# Interface swaps in an antibody Fv modelled against a VOC family protein

An arginine on one of the target's strands stood out in the binding site, where it formed the only salt bridge with the starting antibody. The target was a VOC family protein from Pseudomonadota, possibly a single domain of it, and the binder was an antibody Fv. Nothing was measured experimentally: all structures and binding effects are computational predictions.

Target sequence: MRSQDGQAPRWMYYIGVEDIDAAMEKIKAGGGQVLNGPHQIPGGEYSLHARDPQGAAFGLVGPRIAQR

Starting Fv: VH: EVQLVQSGAEVKKPGASVKVSCKASGYDFTRSGIYWVRQAPGQGLEWIGEIFPRTGRTNFNEKFKSRATLTVDTSTSTAYLELSSLRSEDTAVYYCARFGYPDYWGQGTLVTVSS VL: DIQMTQSPSSLSASVGDRVTITCKASQNINNGLAWFQQKPGKAPKGLIYSADYLYSGVPSRFSGSGSGTDFTLTISSLQPEDFATYYCQQQSIYQYTFGQGTKVEIK

Predicted structure:
């Protein structure tokens, strides 16, 4: 799979969530870093890339419940 | 209050090494990453690399990867940047920063490399 | 390796002016773009992440916009404390490249 930045494919762990904005706030509160997103992907859900407090990169995918 | 306090200014000869310290207080040192940025006189910001204190995991700008070492001492809540094989182009203010919302930065450490 | 190009390199403005600074990425970074403020002799501080989210404590006169390759920082009504140099930084790709900076000066 080609990465959205046009680089070679990156292997990334993705977690499905029920509310992308709530999940982002939990990442921030837990000491994580939001690197990219939330941004809308094909199909209408949202993707975000983050790092946990130990530096492990991961992705989240899910809908936006509350209007921004 | 979160604080990052860096070691004092250094003057080095080309070819030497420098080790800058960054002592953190006011938060759990193991719960957030530390990254390093430098700024040459009159120039912009340049990302050097990052370290995650709990695991010691590091990531580097490729430009610095062969010469930079990032370490932490969790018992003193201190992060270190060591840069070897110094050149005059390495003259800069070196900053440590804790990622977060908001971010926190050290006061900067001037490293001067001159013959 | 992603290059970040800011414009203008410098600008002069008066208190109360609307100021717009742009940042262009050499390739698509979606909205993985942050803005930092740096005053002379001081460390930078974060203003905006993910293109348009404010860091905690940042005044609402600061706003960001854009996605893909073209991004904008806007200060809606410039205040005396806003005279500084502003940097964009891409955070989408691991090496986290900064733009060259935009200096905002008193007219």
């Amino acid at each position: 799979m080609r990465s959205q930045d046009g680089q070679a494919p990156r292997w990334m762990y993705y977690i499905g969530v029920e509310d992308i904005d709530a999940a982002m706030e939990k990442i921030k509160a837990g000491g994580g870093q939001v690197l990219n997103g939330p941004h809308q992907i094909p199909g209408g859900e949202y993707s975000l890339h983050a790092r946990d407090p130990q530096g492990a990169a991961f992705g989240l995918v899910g809908p936006r419940i509350a209007q921004r | 209050e979160v604080q990052l306090v860096q070691s004092g200014a250094e003057v080095k000869k080309p070819g030497a090494s420098v080790k800058v310290s960054c002592k953190a207080s006011g938060y759990d040192f193991t719960r957030s990453g530390i990254y390093w940025v430098r700024q040459a006189p009159g120039q912009g910001l340049e990302w050097i690399g990052e370290i995650f204190p709990r695991t010691g995991r590091t990531n580097f700008n490729e430009k610095f990867k062969s010469r930079a070492t990032l370490t932490v001492d969790t018992s003193t809540s201190t992060a270190y940047l060591e840069l070897s094989s110094l050149r005059s182009e390495d003259t800069a203010v070196y900053y440590c920063a804790r990622f977060g919302y908001p971010d926190y930065w050290g006061q900067g450490t001037l490293v001067t490399v001159s013959s | 390796d992603i290059q970040m190009t800011q414009s203008p390199s410098s600008l002069s403005a008066s208190v109360g002016d609307r100021v717009t600074i742009t940042c262009k990425a050499s390739q698509n970074i979606n909205n993985g773009l942050a803005w930092f403020q740096q005053k002379p002799g001081k460390a930078p501080k974060g203003l905006i992440y993910s293109a348009d989210y404010l860091y905690s404590g940042v005044p609402s006169r600061f706003s960001g916009s854009g996605s893909g390759t073209d991004f904008t920082l806007t200060i809606s009504s410039l205040q005396p404390e806003d005279f500084a140099t502003y940097y964009c930084q891409q955070q989408s790709i691991y090496q986290y490249t900064f733009g060259q900076g935009t200096k905002v000066e008193i007219k």

Binder residues carry the prefix H: (heavy chain) or L: (light chain), and residues without a prefix, such as R51 or H39, belong to the target. Numbering is sequential along each chain and follows no antibody scheme. Each mutant was built on and compared with the current lead, the best design up to that point.

## 1. H:R54P + H:F99P + L:G32S

With H:R54P + H:F99P + L:G32S, the Fv was likely a far poorer binder than the starting design. Originally, H:R54 in CDR-H2 rested against Q54, H:F99 in CDR-H3 lay against Q33, and the L:G32 backbone in CDR-L1 hydrogen-bonded to N36. The mutant could not be placed reliably on the target. Proline restricts the backbone, so two contact loops may have been distorted.

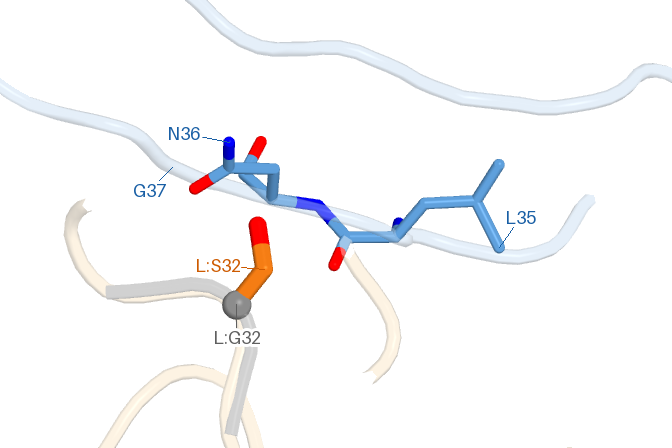
L:G32S overlaid on the earlier design's pose near L35, N36 and G37, with the old residue in gray, the new one in orange and target residues in blue. These views use one predicted model apiece and draw its polar contacts as dashes; the text goes by what most predictions agree on, which may be fewer bonds.

## 2. H:R31L + H:R57S + H:F99I + L:S50E

H:R31L + H:R57S + H:F99I + L:S50E moved predicted binding sharply downward. H:R31 and L:S50 had hydrogen-bonded to the backbones of G30 and G37, H:F99 had met Q33, and H:R57 had only grazed the target. No dependable complex emerged. Leucine cannot donate a side-chain hydrogen bond, and glutamate may have been too long and charged for the space beside G37.

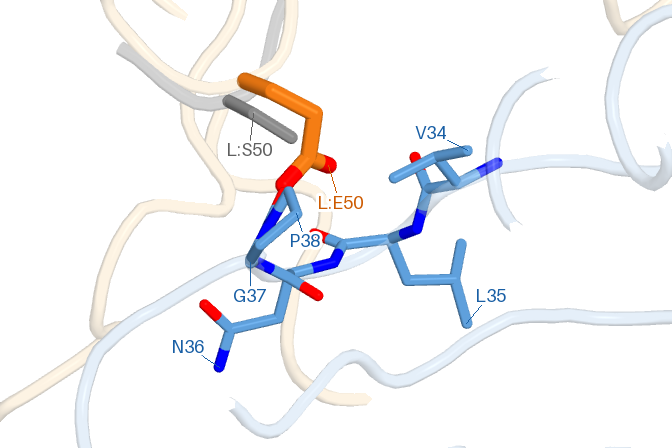
L:S50E overlaid on the earlier pose, beside target residues V34 to P38.

## 3. H:Y101L + L:Y53H

The H:Y101L + L:Y53H form was predicted to perform far worse than the current lead. H:Y101 had lain against K28 and hydrogen-bonded to the V34 backbone, while L:Y53 in CDR-L2 had covered M24 and P38 and bonded to R64. The mutant's placement was uncertain. Both replacements are shorter than tyrosine and probably could not combine its broad surface with its polar reach.

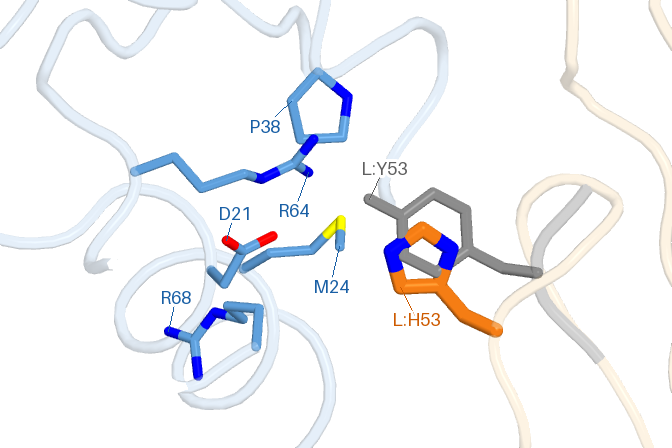
L:Y53H with target residues including M24, P38 and R64.

## 4. H:F99A + H:Y101L + L:Y49K + L:D52N

The H:F99A + H:Y101L + L:Y49K + L:D52N variant was computed to be a much weaker binder than the current lead. It lost three aromatic residues from the patch around K28, Q33 and V34, including framework L:Y49, which had contacted V34 and hydrogen-bonded to K28. L:D52 had made no lasting contact. No credible binding mode was found, and a lysine beside K28 may have added repulsion.

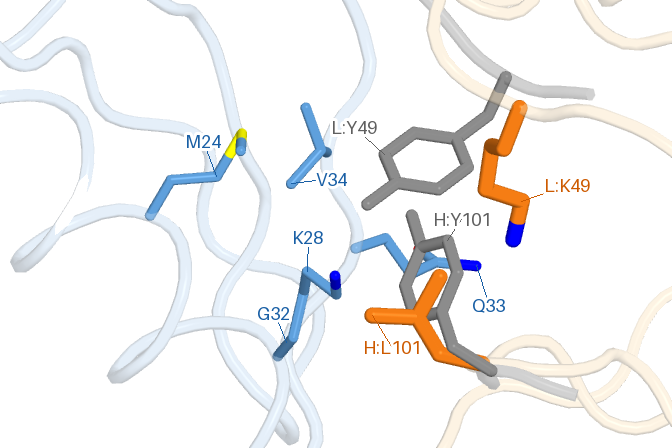
L:Y49K and H:Y101L overlaid on the earlier pose, near K28, Q33 and V34.

## 5. H:Y101F + L:D52P

H:Y101F + L:D52P was expected to weaken the complex greatly. Phenylalanine kept the ring that had met K28 but lacked the hydroxyl available for bonding to the V34 backbone. The model gave no trustworthy arrangement. The hydroxyl may therefore matter, although proline at the non-contacting L:D52 could equally have bent CDR-L2.

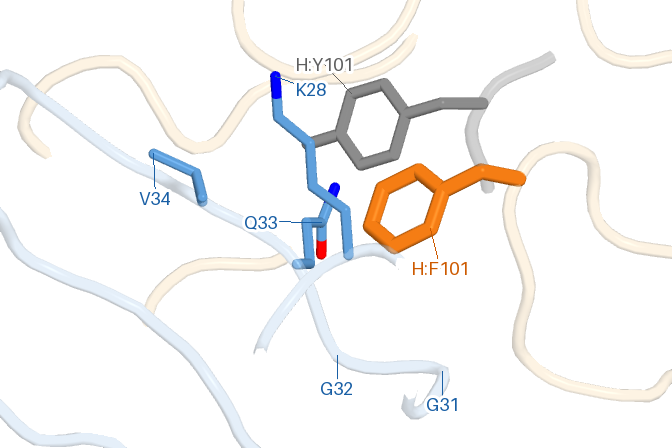
H:Y101F with K28 and the target stretch from G31 to V34.

## 6. L:G32Y + L:S92N + L:I93L

With L:G32Y + L:S92N + L:I93L, the Fv was likely a better binder than the current lead. L:G32 had offered only a backbone hydrogen bond to N36, whereas L:Y32 lay across L35, N36 and H49 and hydrogen-bonded to H49. In CDR-L3, L:N92 gave up the serine's bond to N36 and contacted Q7, bonding to it through its own backbone. L:L93, like the isoleucine, only brushed the target.

The Fv also repositioned: L:N31 lost bonds to N36 and G37 and replaced L:N30 against H39, while L:S50 gained contact with N36. The tyrosine plausibly filled space that glycine had left empty, but its share was not isolated. All three swaps were carried forward.

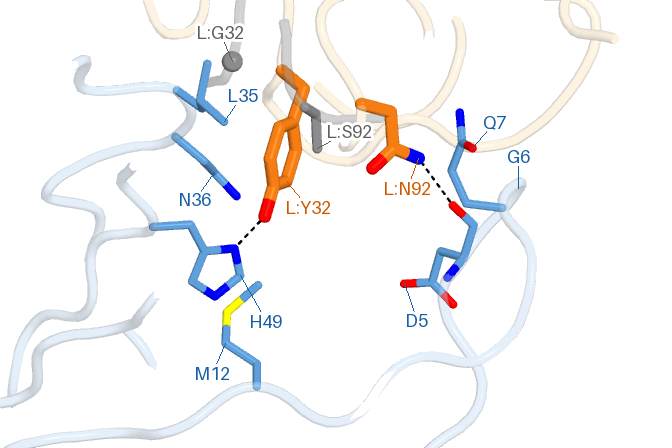
L:G32Y and L:S92N with target residues including Q7, L35, N36 and H49.

## 7. H:F99L + H:G100S + L:Q91R

H:F99L + H:G100S + L:Q91R sent predicted binding steeply downward. H:F99 had contacted Q33 and L:Q91 had contacted L35, while H:G100 had no regular partner. The mutant did not dock convincingly. Leucine lacks phenylalanine's flat face, and serine may have disfavored a CDR-H3 conformation open to glycine.

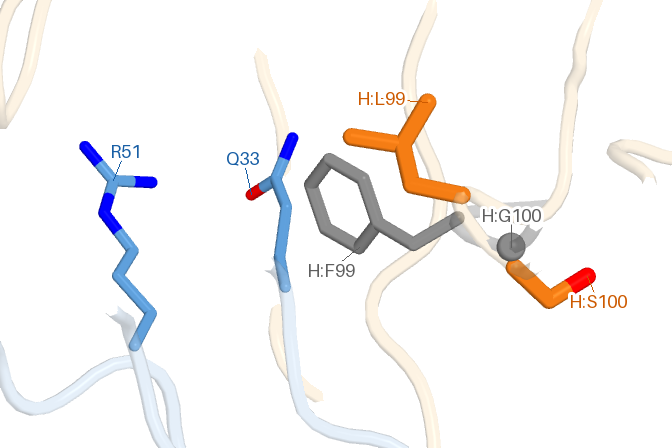
H:F99L and H:G100S with Q33 and R51.

## 8. H:S32R + H:T55V + L:N31G + L:Y96A

The H:S32R + H:T55V + L:N31G + L:Y96A form was predicted to perform better than the current lead. H:S32 in CDR-H1 had scarcely reached G31, but arginine lay against it and hydrogen-bonded to the A29 backbone. A long, positive donor suits the exposed carbonyls at a helix end, which may explain part of the gain. H:V55 sat more closely against Q54 than threonine had.

L:G31 traded the asparagine's contacts with H39 for a backbone bond to N36. L:A96 gave up the tyrosine's hydrogen bond to R51, and L:S50 lost some contacts along N36 to H39. Despite these losses, the mutant became the current lead.

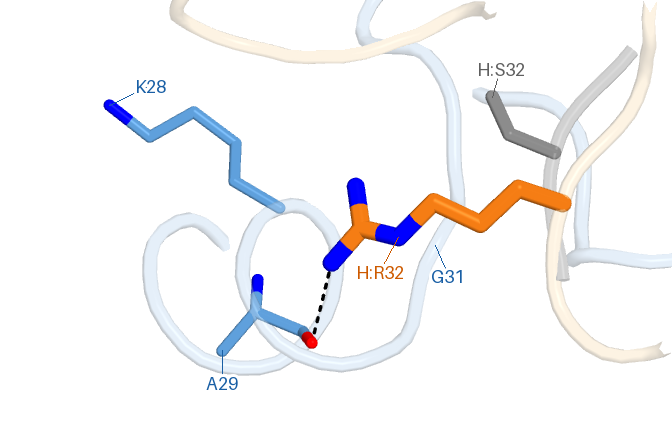
H:S32R with K28, A29 and G31.

## 9. H:R32S + H:P102N + L:L93I

The H:R32S + H:P102N + L:L93I variant was modelled as a much weaker binder than the current lead. Reverting H:R32 removed the side chain that reached A29 and G31, while neither H:P102 nor L:L93 had held a consistent contact. The complex was left unresolved. Earlier leads had docked with serine at H:32 and with isoleucine at L:93, so the lost contacts did not fully explain this; losing proline may have loosened CDR-H3.

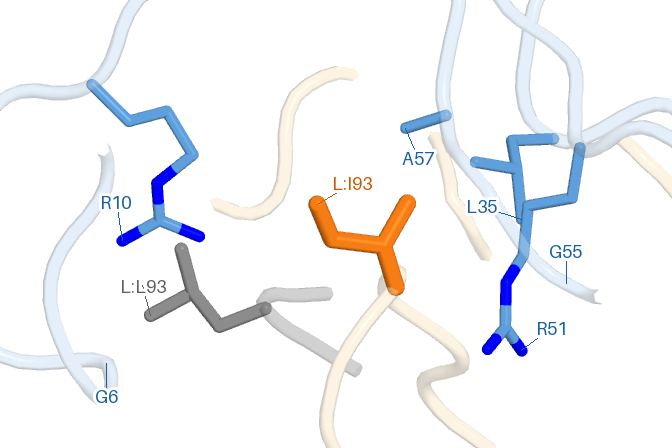
L:L93I overlaid on the earlier pose, near L35, R51 and A57.

## 10. H:F52Q + H:R54S

H:F52Q + H:R54S was expected to weaken the complex severely. H:F52 had covered Q54 and G55, with H:R54 also resting on Q54. No reliable geometry was obtained. A glycine-containing loop exposes its backbone to a flat ring, and two smaller polar side chains probably covered it poorly.

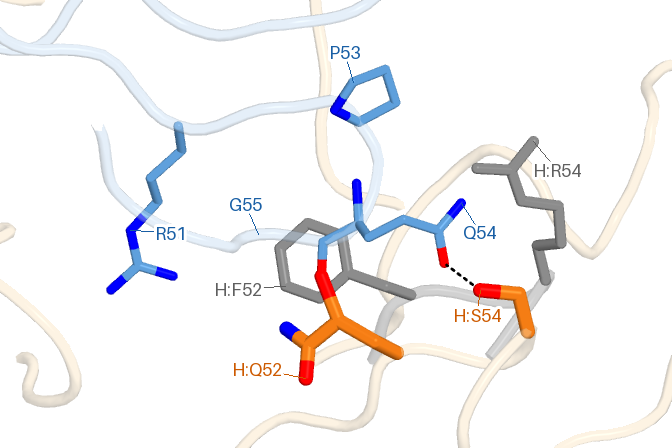
H:F52Q and H:R54S with R51, P53, Q54 and G55.

## 11. H:R54L + L:S50Y

With H:R54L + L:S50Y, the Fv was likely a far poorer binder than the current lead. H:L54 still met Q54, and L:Y50 kept the N36 contact and the bond to the G37 backbone while adding packing against G37. However, the Fv settled differently. H:R57 gained G55, but L:Y32, L:Y49 and L:Y53 lost packing against H49, V34 and G37, respectively. The bulky new ring may have displaced these tyrosines.

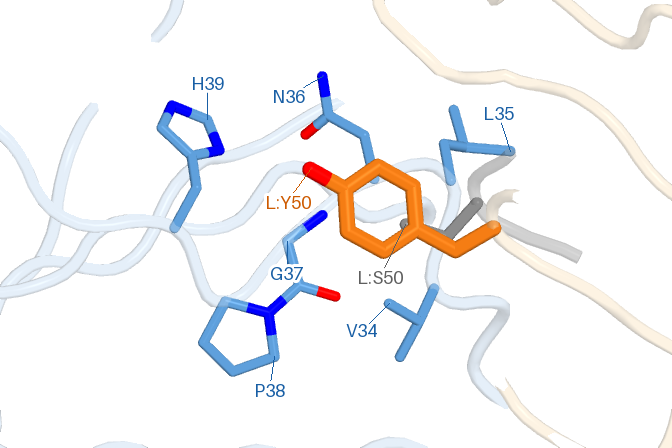
L:S50Y with target residues V34 to H39.

## 12. H:R31F + L:Q91R

H:R31F + L:Q91R moved predicted binding upward. H:F31, like the arginine before it, only skimmed G30, G31 and P53. L:R91 leaned against L35, which the glutamine had only grazed in the current lead, although this put a positive charge near R51. Elsewhere, H:R57 gained packing against G55, and L:S50 recovered contacts with G37 and H39.

Closer packing may have outweighed the repulsion, but neither swap was tested alone. The result suggested that the CDR-H3 swaps, more than L:Q91R, had harmed mutant 7. Both new swaps were retained.

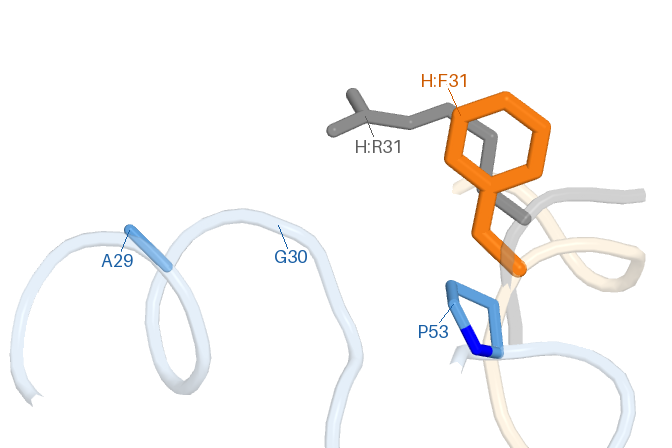
H:R31F with A29, G30 and P53.

## 13. H:R32H + H:R57G + H:Y101P + L:Y53F

The H:R32H + H:R57G + H:Y101P + L:Y53F form was predicted to perform far worse than the current lead. All four original residues had hydrogen-bonded to the target backbone: H:R32 at K28 and A29, H:R57 at Q54, H:Y101 at V34, and L:Y53 at P38. L:Y53 had also bonded to R64. The mutant found no well-defined position, plausibly because so many donors were shortened or removed together.

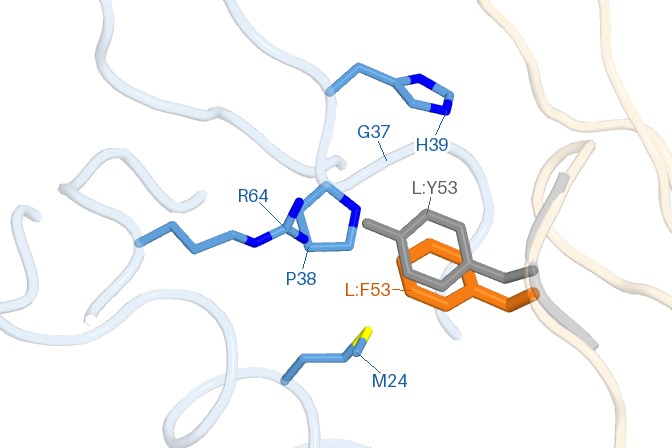
L:Y53F overlaid on the earlier pose, near M24, P38 and R64.

## 14. H:E50R + H:N59S + H:F99V + L:G31R

The H:E50R + H:N59S + H:F99V + L:G31R variant was computed to be a much weaker binder than the current lead. H:E50 had formed the salt bridge with R51 and H:F99 had met Q33, whereas H:N59 and L:G31 had been marginal contacts. Docking was inconclusive. Charge reversal opposite R51 was a plausible cause, though every earlier mutant lacking H:F99 had also fared badly.

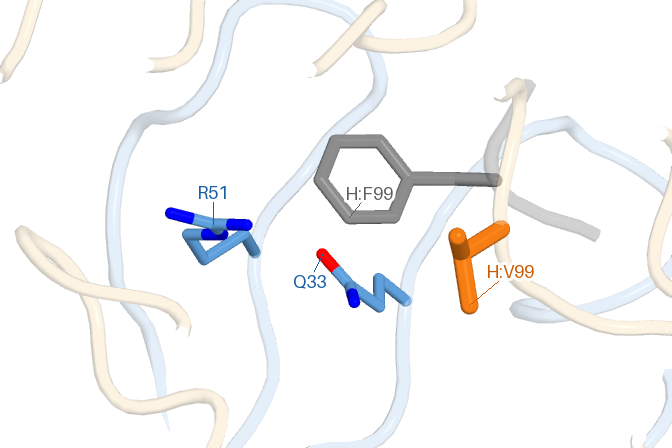
H:F99V overlaid on the earlier pose, with Q33 and R51.

## 15. H:R32K + H:R54I + L:D52H

H:R32K + H:R54I + L:D52H was expected to weaken the complex substantially. In the current lead, H:R32 bonded to the K28 and A29 backbones, H:R54 rested on Q54, and L:D52 now hydrogen-bonded to H39. The mutant yielded no convincing complex. Lysine kept the charge but may have been unable to bridge two carbonyls as arginine's broader head can.

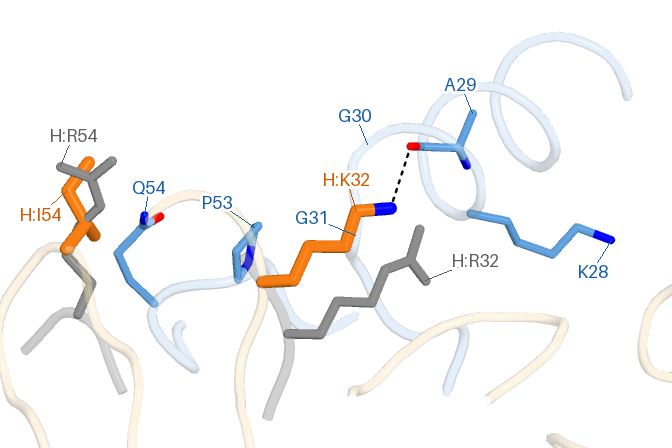
H:R32K and H:R54I with K28 to G31, P53 and Q54.

## 16. L:I29M + L:G31R + L:Y32P

With L:I29M + L:G31R + L:Y32P, the Fv was likely a far poorer binder than the current lead. L:29 stayed out of regular contact, and L:R31 gained packing against H39. L:P32 touched only N36, losing the tyrosine's contacts with L35 and H49, including the hydrogen bond. L:L93 also lost L35. The pattern suggested that one new contact could not make up for uncovering this part of the target.

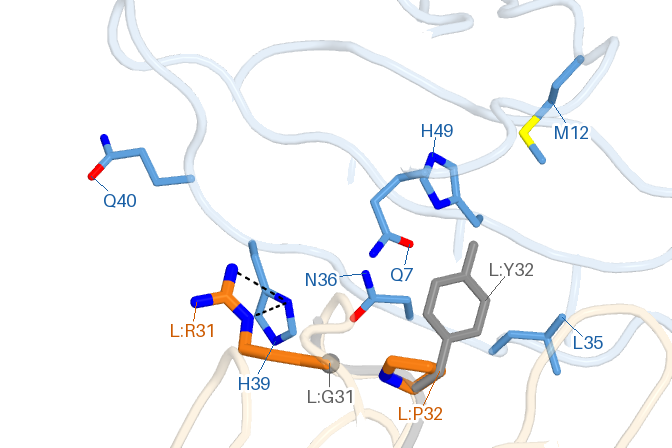
L:Y32P and L:G31R with target residues including L35, N36, H39 and H49.

## 17. H:F52M + L:Y32R + L:Y49I

H:F52M + L:Y32R + L:Y49I drove predicted binding far downward. Three rings were removed: H:F52 from R51, Q54 and G55; L:Y32 from L35, N36 and H49; and L:Y49 from K28 and V34. No secure placement resulted. Flexible or branched side chains probably matched these surfaces less well, and isoleucine could not keep the hydrogen bond to K28.

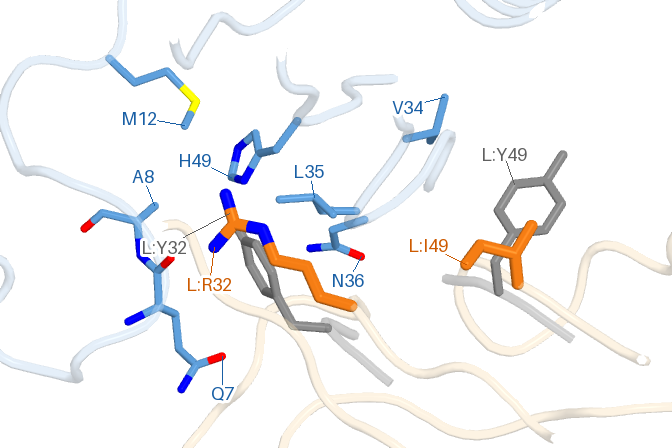
L:Y32R and L:Y49I overlaid on the earlier pose, near V34, L35, N36 and H49.

## 18. H:T30V + H:F52Y + L:I29R + L:L93P

The H:T30V + H:F52Y + L:I29R + L:L93P form was predicted to perform far worse than the current lead. By this stage L:L93 nestled among A8, P9, M12, L35, R51 and A57, and its backbone hydrogen-bonded to R51. H:F52 covered R51, Q54 and G55, while H:T30 and L:I29 made little or no contact. The binding mode was indeterminate. Proline probably fitted the largely nonpolar pocket poorly, though the added hydroxyl at H:52 or charge at L:29 could also have contributed.

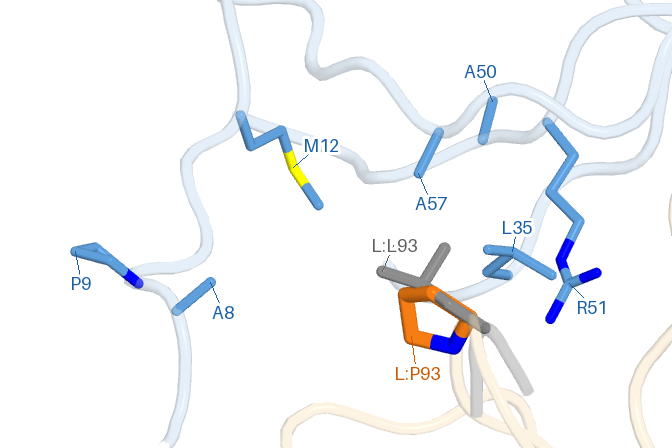
L:L93P with target residues including P9, M12, L35, R51 and A57.

## Final design

Mutant 12 was the best design overall, with a confidently modelled interface and far better predicted binding than the start. It carried H:R31F + H:S32R + H:T55V and L:N31G + L:G32Y + L:Q91R + L:S92N + L:I93L + L:Y96A.

Final Fv: VH: EVQLVQSGAEVKKPGASVKVSCKASGYDFTFRGIYWVRQAPGQGLEWIGEIFPRVGRTNFNEKFKSRATLTVDTSTSTAYLELSSLRSEDTAVYYCARFGYPDYWGQGTLVTVSS VL: DIQMTQSPSSLSASVGDRVTITCKASQNINGYLAWFQQKPGKAPKGLIYSADYLYSGVPSRFSGSGSGTDFTLTISSLQPEDFATYYCQQRNLYQATFGQGTKVEIK

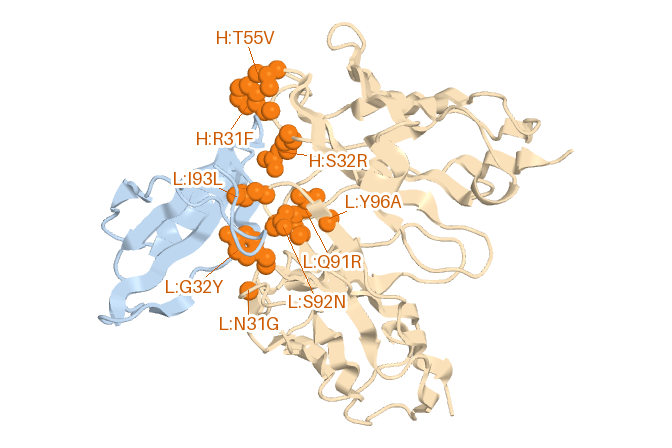
The whole final complex, with the target in pale blue, the binder in pale orange and side chains that differ from the start as orange spheres.

## What the predictions favored

Because swaps always came in groups, single-position preferences remained inferences. The predictions favored aromatic coverage of the target's strands and adjoining loops, with tyrosine wherever a hydrogen bond was also available: L:32 at L35 and H49, H:101 and L:49 at K28 and V34, and L:53 at M24, P38 and R64. Phenylalanine suited H:99 against Q33 and H:52 against Q54 and G55.

They also favored an acid at H:50 opposite R51, arginine at H:32 for the backbone of K28 and A29, and leucine at L:93 in the pocket by M12 and L35. A small polar residue at L:50 fitted beside G37, with aspartate at L:52 reaching H39. Arginines at H:54 and H:57 and valine at H:55 covered the Q54 loop, and arginine at L:91 was tolerated against L35 despite nearby R51.

The changes to avoid, on these predictions, were stripping rings or hydroxyls from the aromatic contacts, introducing proline into contact loops, enlarging L:50, and reversing the charge that paired with R51.